Engineer: The target is a MerR family transcriptional regulator from Bacillota: MTYTIKQVSEMMSLPVSTIRYYDKMGLIPFLEKNESGYRIFKEKDISMLRIIECFKNTGMSISEMQQYVEMVKRGDESLEERYQLFVRRKEIVLEEMRQLEKQLETIDHKLWYYETAIKAGTEDIHKK

The starting nanobody, numbered sequentially along its chain, is: EVQLVESGGGLVQAGGSLRLSCVASGIRIRSNLLAWYRQPPGNERDWVATINGDKISYADSVKGRFTVSRDNAKNTLYLQMNSLEPEDTATYYCWDFDARIWGQGTLVTVSS

The two are predicted to dock like this:
């Protein structure tokens, strides 16, 4: 099955401009064009865009994403390299989660602070 | 083994309703990009709907009539089909873009 960029944008809830940007940056390897020069997407291209979105949302740079795509182009010889990239990505994401958990503790304390102040009609209950 | 198994297809009169299920095993589907596709007799598979986290998108031909939902505890994707038309007759498939697997399909026949 083949899809237009507009269809892919709909299917993924991802702006057309973002998909164009990823293609411009070389992040959609093997993306085909028809005789009129329009992009032709297949399921594998949508799967690649999913991986790129994961990398972007976890803070990977464009340059690092381009390195991953070059590994993909090398096929099976890069399997271990690609695996290790995901191992490192996992470690980074887990550390970000720990930092967010710390921030959540602060937010939870403030929720308690304001819930009790609202019941009392004043935050003076927390002075001293 | 990783599997997607569709069920709930059958014969229904135009204007009727049907609910399809896609049960996953061997993977957790909670955060995956999942889709419903359909293949009308003698035609190619067509995209029907996609669920991506909390965001759901529909093909124009089914928008307002079909609803996708997911039950993470049952590891199941659903397609609620209302106001069915004969043109909705197809084998319905679920697809996981992240795991890159298809289900076996379930046949829906809508009679006039």
């Amino acid at each position: 099955m083949t899809y237009t960029i507009k269809q892919v944008s709909e299917m993924m809830s991802l702006p057309v401009s973002t998909i164009r940007y990823y293609d411009k940056m070389g992040l959609i390897p093997f993306l085909e064009k028809n005789e009129s020069g329009y992009r032709i997407f297949k399921e594998k291209d949508i799967s690649m865009l999913r991986i790129i979105e994961c990398f972007k949302n976890t803070g990977m740079s464009i340059s690092e994403m381009q390195q991953y795509v070059e590994m993909v182009k090398r096929g099976d010889e890069s399997l271990e390299e690609r695996y290790q990239l995901f191992v490192r990505r996992k470690e980074i994401v887990l550390e970000e989660m720990r930092q967010l958990e710390k921030q959540l503790e602060t937010i939870d304390h403030k929720l308690w602070y304001y819930e009790t102040a609202i019941k009392a009609g004043t935050e003076d209950i927390h002075k001293k | 083994e990783v599997q997607l198994v569709e069920s709930g297809g059958g014969l229904v009169q135009a204007g009727g309703s049907l609910r399809l299920s896609c049960v996953a095993s061997g993977i957790r589907i909670r955060s995956n990009l999942l889709a419903w596709y359909r293949q009308p007799p003698g035609n190619e598979r067509d995209w029907v709907a996609t669920i991506n986290g909390d965001k759901i998108s529909y093909a124009d031909s089914v928008k307002g009539r079909f609803t996708v939902s997911r039950d993470n505890a049952k590891n199941t994707l659903y397609l609620q089909m209302n106001s069915l038309e004969p043109e909705d007759t197809a084998t319905y498939y679920c697809w996981d873009f992240d795991a890159r697997i298809w289900g076996q399909g379930t046949l829906v026949t809508v009679s006039s």

Analyst: All structures here, and the binding outcomes judged from them, are computed rather than measured.

Engineer: What happens when the first step changes binder threonine 50 to serine and arginine 100 to valine?

Analyst: The design is predicted to bind better and becomes the incumbent, carrying both mutations forward. Binder Thr50 rests against target Met11 and Arg100 against target Ser47, while their smaller replacements only graze those partners. Binder Trp47 trades target Glu10 for Tyr3, and binder Leu33 and Arg45 lose target Met12 and Met1, respectively. These contacts don't readily explain the gain.

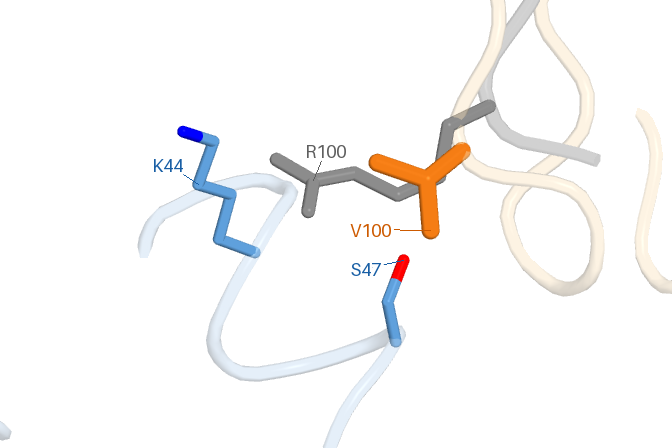
Arginine 100 to valine near target Lys44 and Ser47, with the old side chain gray, the new one orange and target residues blue. The close-ups each come from a single predicted structure, whose polar contacts are dashed; the discussion ignores those that don't recur across predictions.

Engineer: What about binder serine 31 to aspartate with lysine 55 to arginine?

Analyst: That ranks worse. Position 31, in CDR1, keeps its backbone hydrogen bond to target Arg50. In CDR2, Lys55 only brushes target Glu10 and Ser13, whereas Arg55 hydrogen-bonds to Ser13. The drop comes despite that new bond, and its cause is unclear.

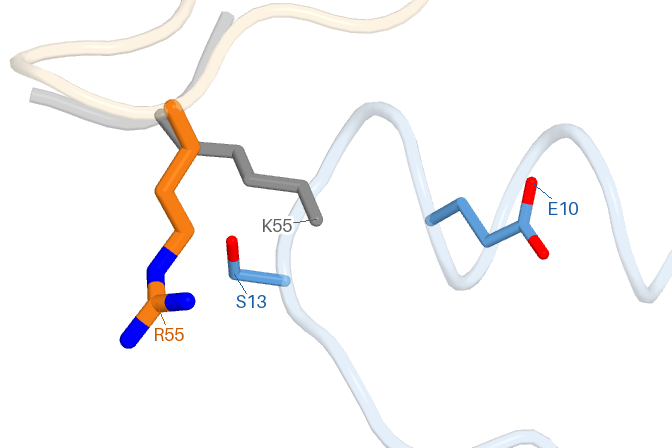
Lysine 55 to arginine beside target Glu10 and Ser13.

Engineer: And serine 50 to lysine with asparagine 52 to threonine, both in CDR2?

Analyst: This is predicted to bind far worse, with no reliable placement on the target. The incumbent's Asn52 hydrogen-bonds to target Arg50 and the backbone of Met11 and Met12. Threonine may not fill that site, and a long, charged lysine may suit greasy Met11 poorly.

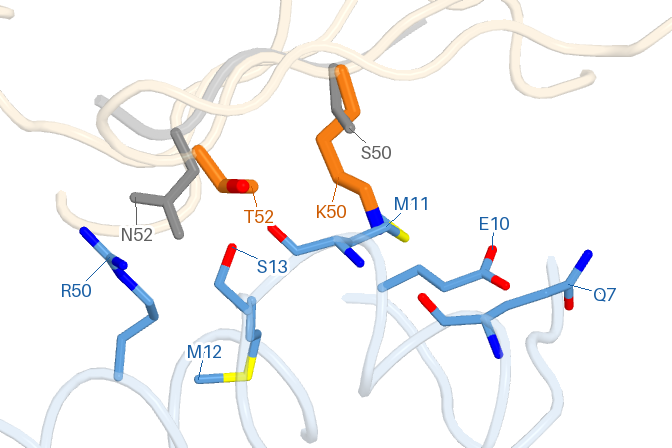
Serine 50 to lysine and asparagine 52 to threonine, overlaid on the incumbent's pose near target Met11, Met12 and Arg50.

Engineer: How does the binder fare with asparagine 32 to tyrosine and serine 50 to glycine?

Analyst: It ranks far worse, and its docking is uncertain. Binder Asn32 and Ser50 only skim target Arg50 and Met11, respectively, so lost contacts explain little. A bulky ring or a flexible glycine might disturb the loops' shape.

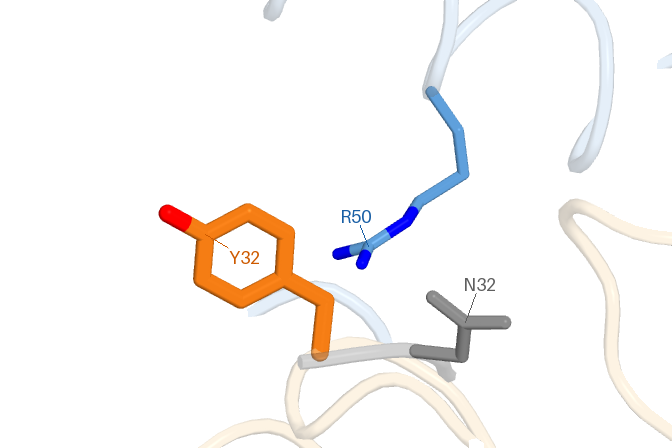
Asparagine 32 to tyrosine, overlaid on the incumbent's pose beside target Arg50.

Engineer: Suppose the step is binder asparagine 32 to aspartate with valine 100 to serine.

Analyst: The predicted effect is strongly negative, and no convincing complex emerges. Both original residues are marginal contacts, Asn32 with target Arg50 and Val100 with target Ser47, leaving the size of the loss unexplained. Putting an acid near an arginine is no guarantee of improvement.

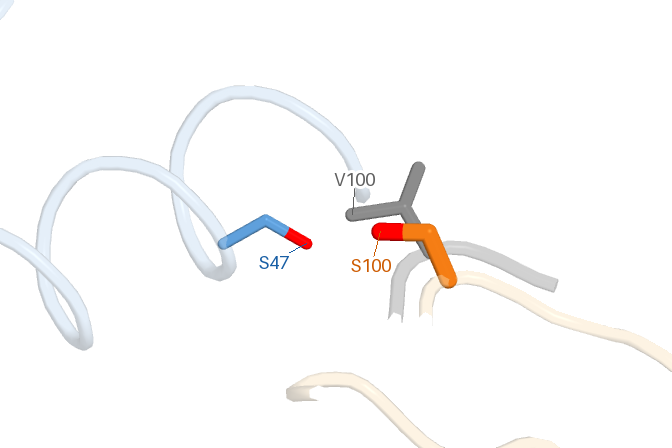
Valine 100 to serine near target Ser47.

Engineer: What of binder asparagine 32 to threonine with phenylalanine 97 to isoleucine?

Analyst: The pair is predicted to be very harmful, leaving the binding mode unresolved. Phe97, in CDR3, lies against target Met11, Glu43 and Ile46 and makes a backbone hydrogen bond to Ser47. Isoleucine remains hydrophobic but may not span those helical residues as the ring does. The mutation at 32 could also contribute.

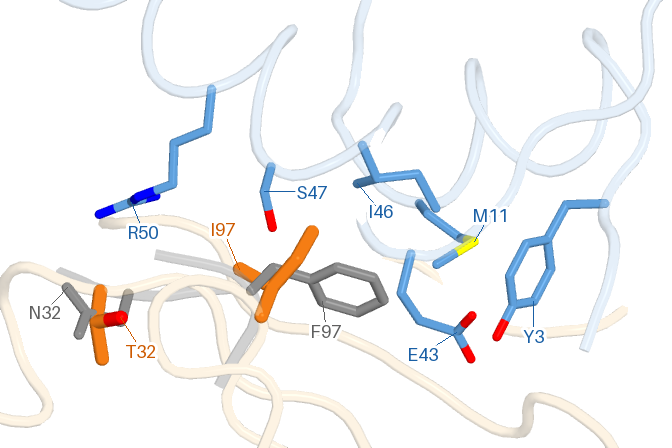
Phenylalanine 97 to isoleucine and asparagine 32 to threonine, with target Met11, Glu43, Ile46 and Arg50.

Engineer: How about binder leucine 33 to aspartate and aspartate 98 to glutamate?

Analyst: That ranks far worse, without a trustworthy pose. In the incumbent, both residues press against target Arg50, and Asp98 forms a salt bridge with it. Aspartate at 33 removes nonpolar surface, while glutamate at 98 keeps the charge but may hold it too far out.

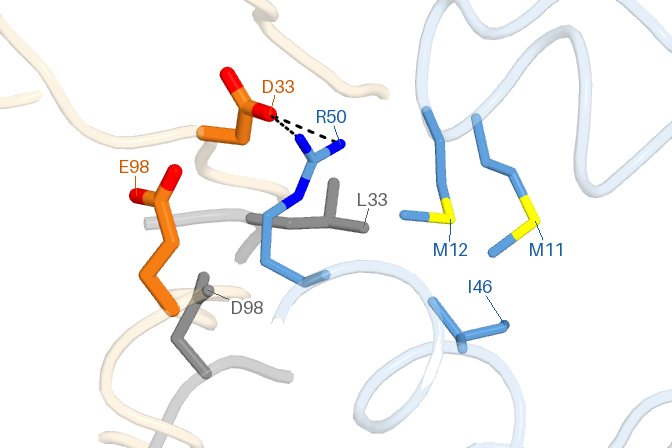
Leucine 33 to aspartate and aspartate 98 to glutamate near target Met11, Met12, Ile46 and Arg50.

Engineer: And binder asparagine 32 to glutamate plus asparagine 52 to aspartate?

Analyst: It is predicted to bind far worse and cannot be placed with confidence. Aspartate lacks the amide hydrogen-bond donor of Asn52, so it may forfeit the bonds to the backbone of target Met11 and Met12. The share due to binder Glu32 is unknown.

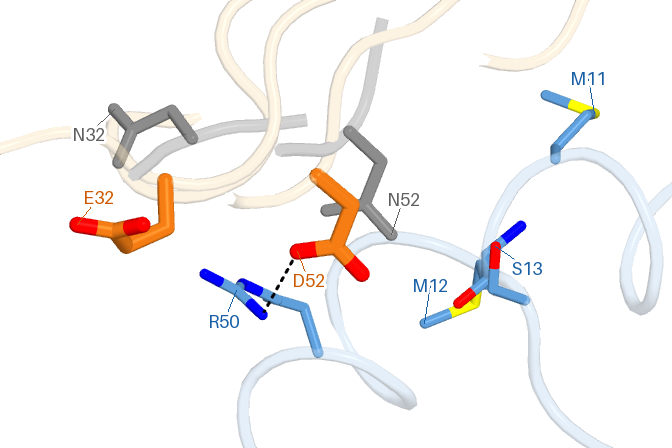
Asparagine 52 to aspartate and asparagine 32 to glutamate, with target Met11, Met12 and Arg50.

Engineer: In CDR3, what do phenylalanine 97 to aspartate and valine 100 to isoleucine do?

Analyst: Their predicted effect is strongly negative, with no dependable bound structure. Replacing the ring with a small charged group beside hydrophobic target Met11 and Ile46 is plausibly costly. Position 100 hardly reaches the target, though this step cannot rule it out.

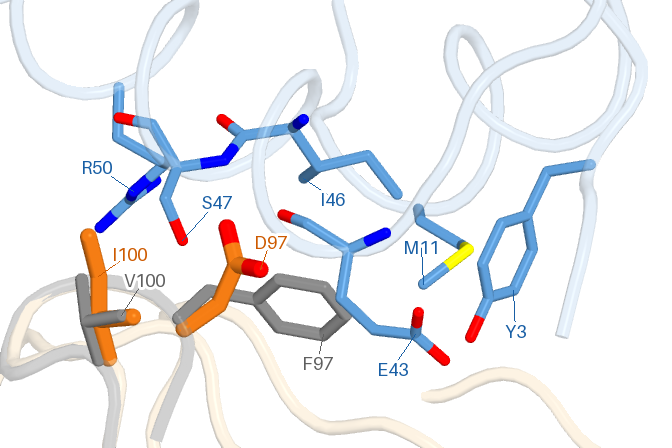
Phenylalanine 97 to aspartate and valine 100 to isoleucine, overlaid on the incumbent's pose near target Met11, Ile46 and Ser47.

Engineer: What follows from binder leucine 33 to phenylalanine and valine 100 to threonine?

Analyst: The design ranks worse. Phe33 retains leucine's contact with target Arg50 and adds Met11 and Met12, while Thr100, like valine, just grazes target Ser47. Binder Ser57 also gains a hydrogen bond to the backbone of target Glu10. The interface looks richer, so the contacts don't account for the decline.

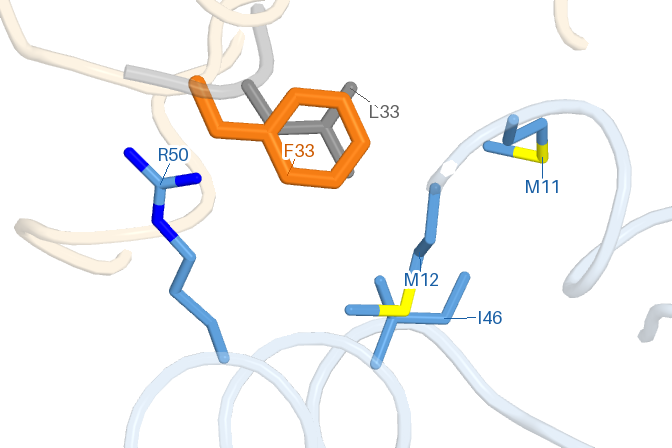
Leucine 33 to phenylalanine among target Met11, Met12, Ile46 and Arg50.

Engineer: And binder serine 31 to tyrosine with aspartate 98 to methionine?

Analyst: Together they are predicted to be harmful. The backbone bond from position 31 to target Arg50 survives. Met98 still leans on that arginine but cannot form the salt bridge, and binder Leu33 loses its contact there too. A looser hold on Arg50 is a likely explanation.

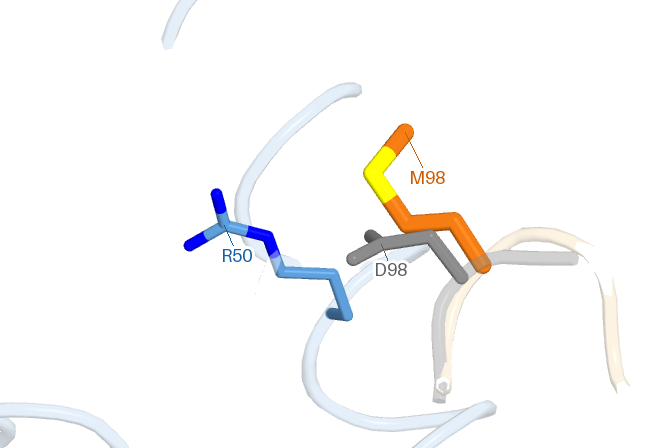
Aspartate 98 to methionine beside target Arg50.

Engineer: What about binder leucine 33 to isoleucine with phenylalanine 97 to lysine?

Analyst: That is predicted to bind far worse, and the pose is in doubt. Lysine would bring a charge to where the ring meets target Met11 and Ile46. Isoleucine branches closer to the backbone than leucine and may fit target Arg50 differently.

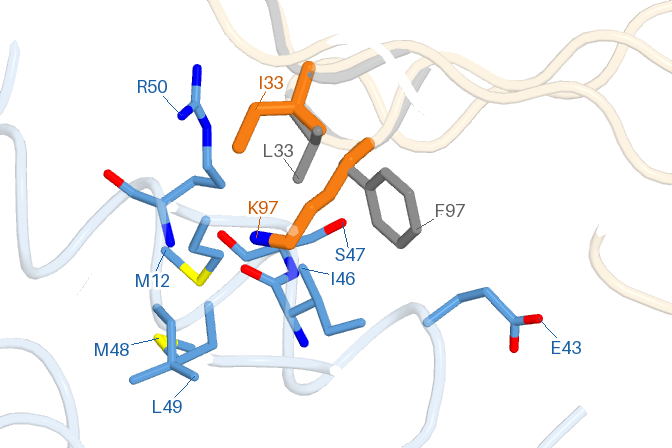
Phenylalanine 97 to lysine and leucine 33 to isoleucine, overlaid on the incumbent's pose near target Glu43, Ile46 and Arg50.

Engineer: How do binder serine 57 to aspartate and phenylalanine 97 to tryptophan fare?

Analyst: They rank far worse, giving no clear docking arrangement. Tryptophan is aromatic but may be too large for phenylalanine's site. Ser57 lightly touches target Glu10, so an aspartate there could also bring charge repulsion.

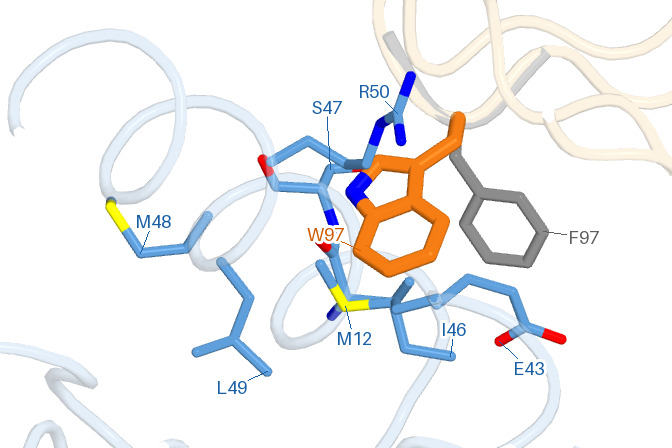
Phenylalanine 97 to tryptophan, overlaid on the incumbent's pose near target Glu43, Ile46 and Ser47.

Engineer: Suppose the binder takes leucine 33 to alanine and serine 57 to alanine.

Analyst: The predicted effect is large and negative, and the placement is unreliable. Alanine is probably too short to replace leucine against target Arg50, although losing the serine hydroxyl near target Glu10 may matter as well.

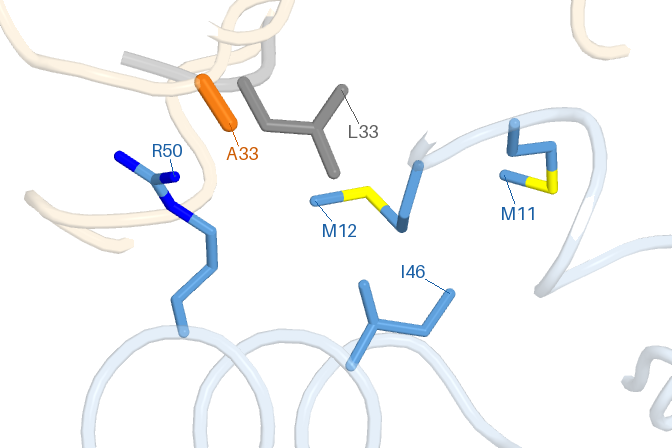
Leucine 33 to alanine near target Met11, Met12, Ile46 and Arg50.

Engineer: And binder leucine 33 to glycine with phenylalanine 97 to tryptophan?

Analyst: This is predicted to be very harmful, again without a credible complex. Glycine removes the side chain that meets target Arg50, and tryptophan may crowd the site by target Ile46. Both designs containing Trp97 fall steeply, but each carries another mutation.

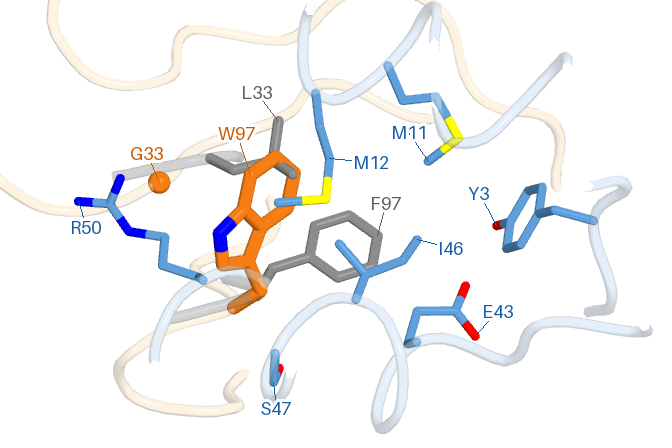
Phenylalanine 97 to tryptophan and leucine 33 to glycine, with target Met11, Ile46 and Arg50.

Engineer: What about binder asparagine 52 to leucine and tryptophan 95 to tyrosine?

Analyst: That is predicted to bind far better, and both mutations pass into the new incumbent. Leu52 gives up asparagine's hydrogen bonds and instead nestles against target Met12 and Arg50. Tyr95, in CDR3, rests on target Glu43 as tryptophan does, and binder Ser50 now sits snugly against target Met11. Leucine may suit the methionine and the arginine's hydrocarbon stem better than a polar group, but neither mutation can be credited alone.

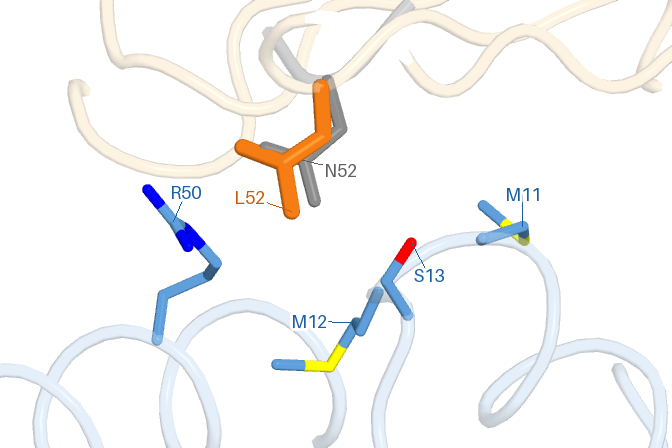
Asparagine 52 to leucine beside target Met11, Met12, Ser13 and Arg50.

Engineer: Which design is best overall?

Analyst: The one combining threonine 50 to serine, asparagine 52 to leucine, tryptophan 95 to tyrosine and arginine 100 to valine. It ranks far better than the start and has a confidently predicted interface.

Its sequence is: EVQLVESGGGLVQAGGSLRLSCVASGIRIRSNLLAWYRQPPGNERDWVASILGDKISYADSVKGRFTVSRDNAKNTLYLQMNSLEPEDTATYYCYDFDAVIWGQGTLVTVSS

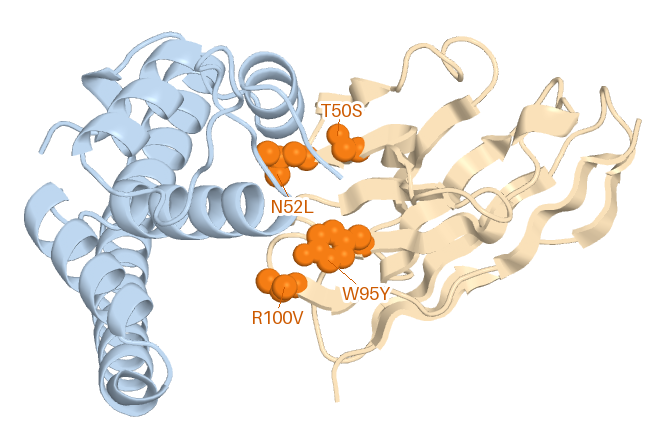
The final complex, with the target pale blue, the binder pale orange and side chains that differ from the start as orange spheres.

Engineer: So what does this target want from a binder?

Analyst: The predictions favor well-fitted nonpolar contact with target Met11, Met12 and Ile46, together with a close hold on target Arg50. On the binder, that means phenylalanine at 97, leucines at 33 and 52, and aspartate at 98 for the salt bridge, supported by the backbone bond from position 31. Around these, small Ser50 meets target Met11, aromatic Tyr95 meets target Glu43, framework Tyr37 and Trp47 cover target Tyr3, and Lys55 and Ser57 lie against target Glu10.

The predictions disfavor resizing or charging binder positions 33 and 97, replacing Asp98, and using threonine or aspartate at 52 or lysine or glycine at 50. Every design replacing binder Asn32 also ranks far worse, despite its faint contact. Since all mutations come in pairs, these preferences for individual positions remain inferences.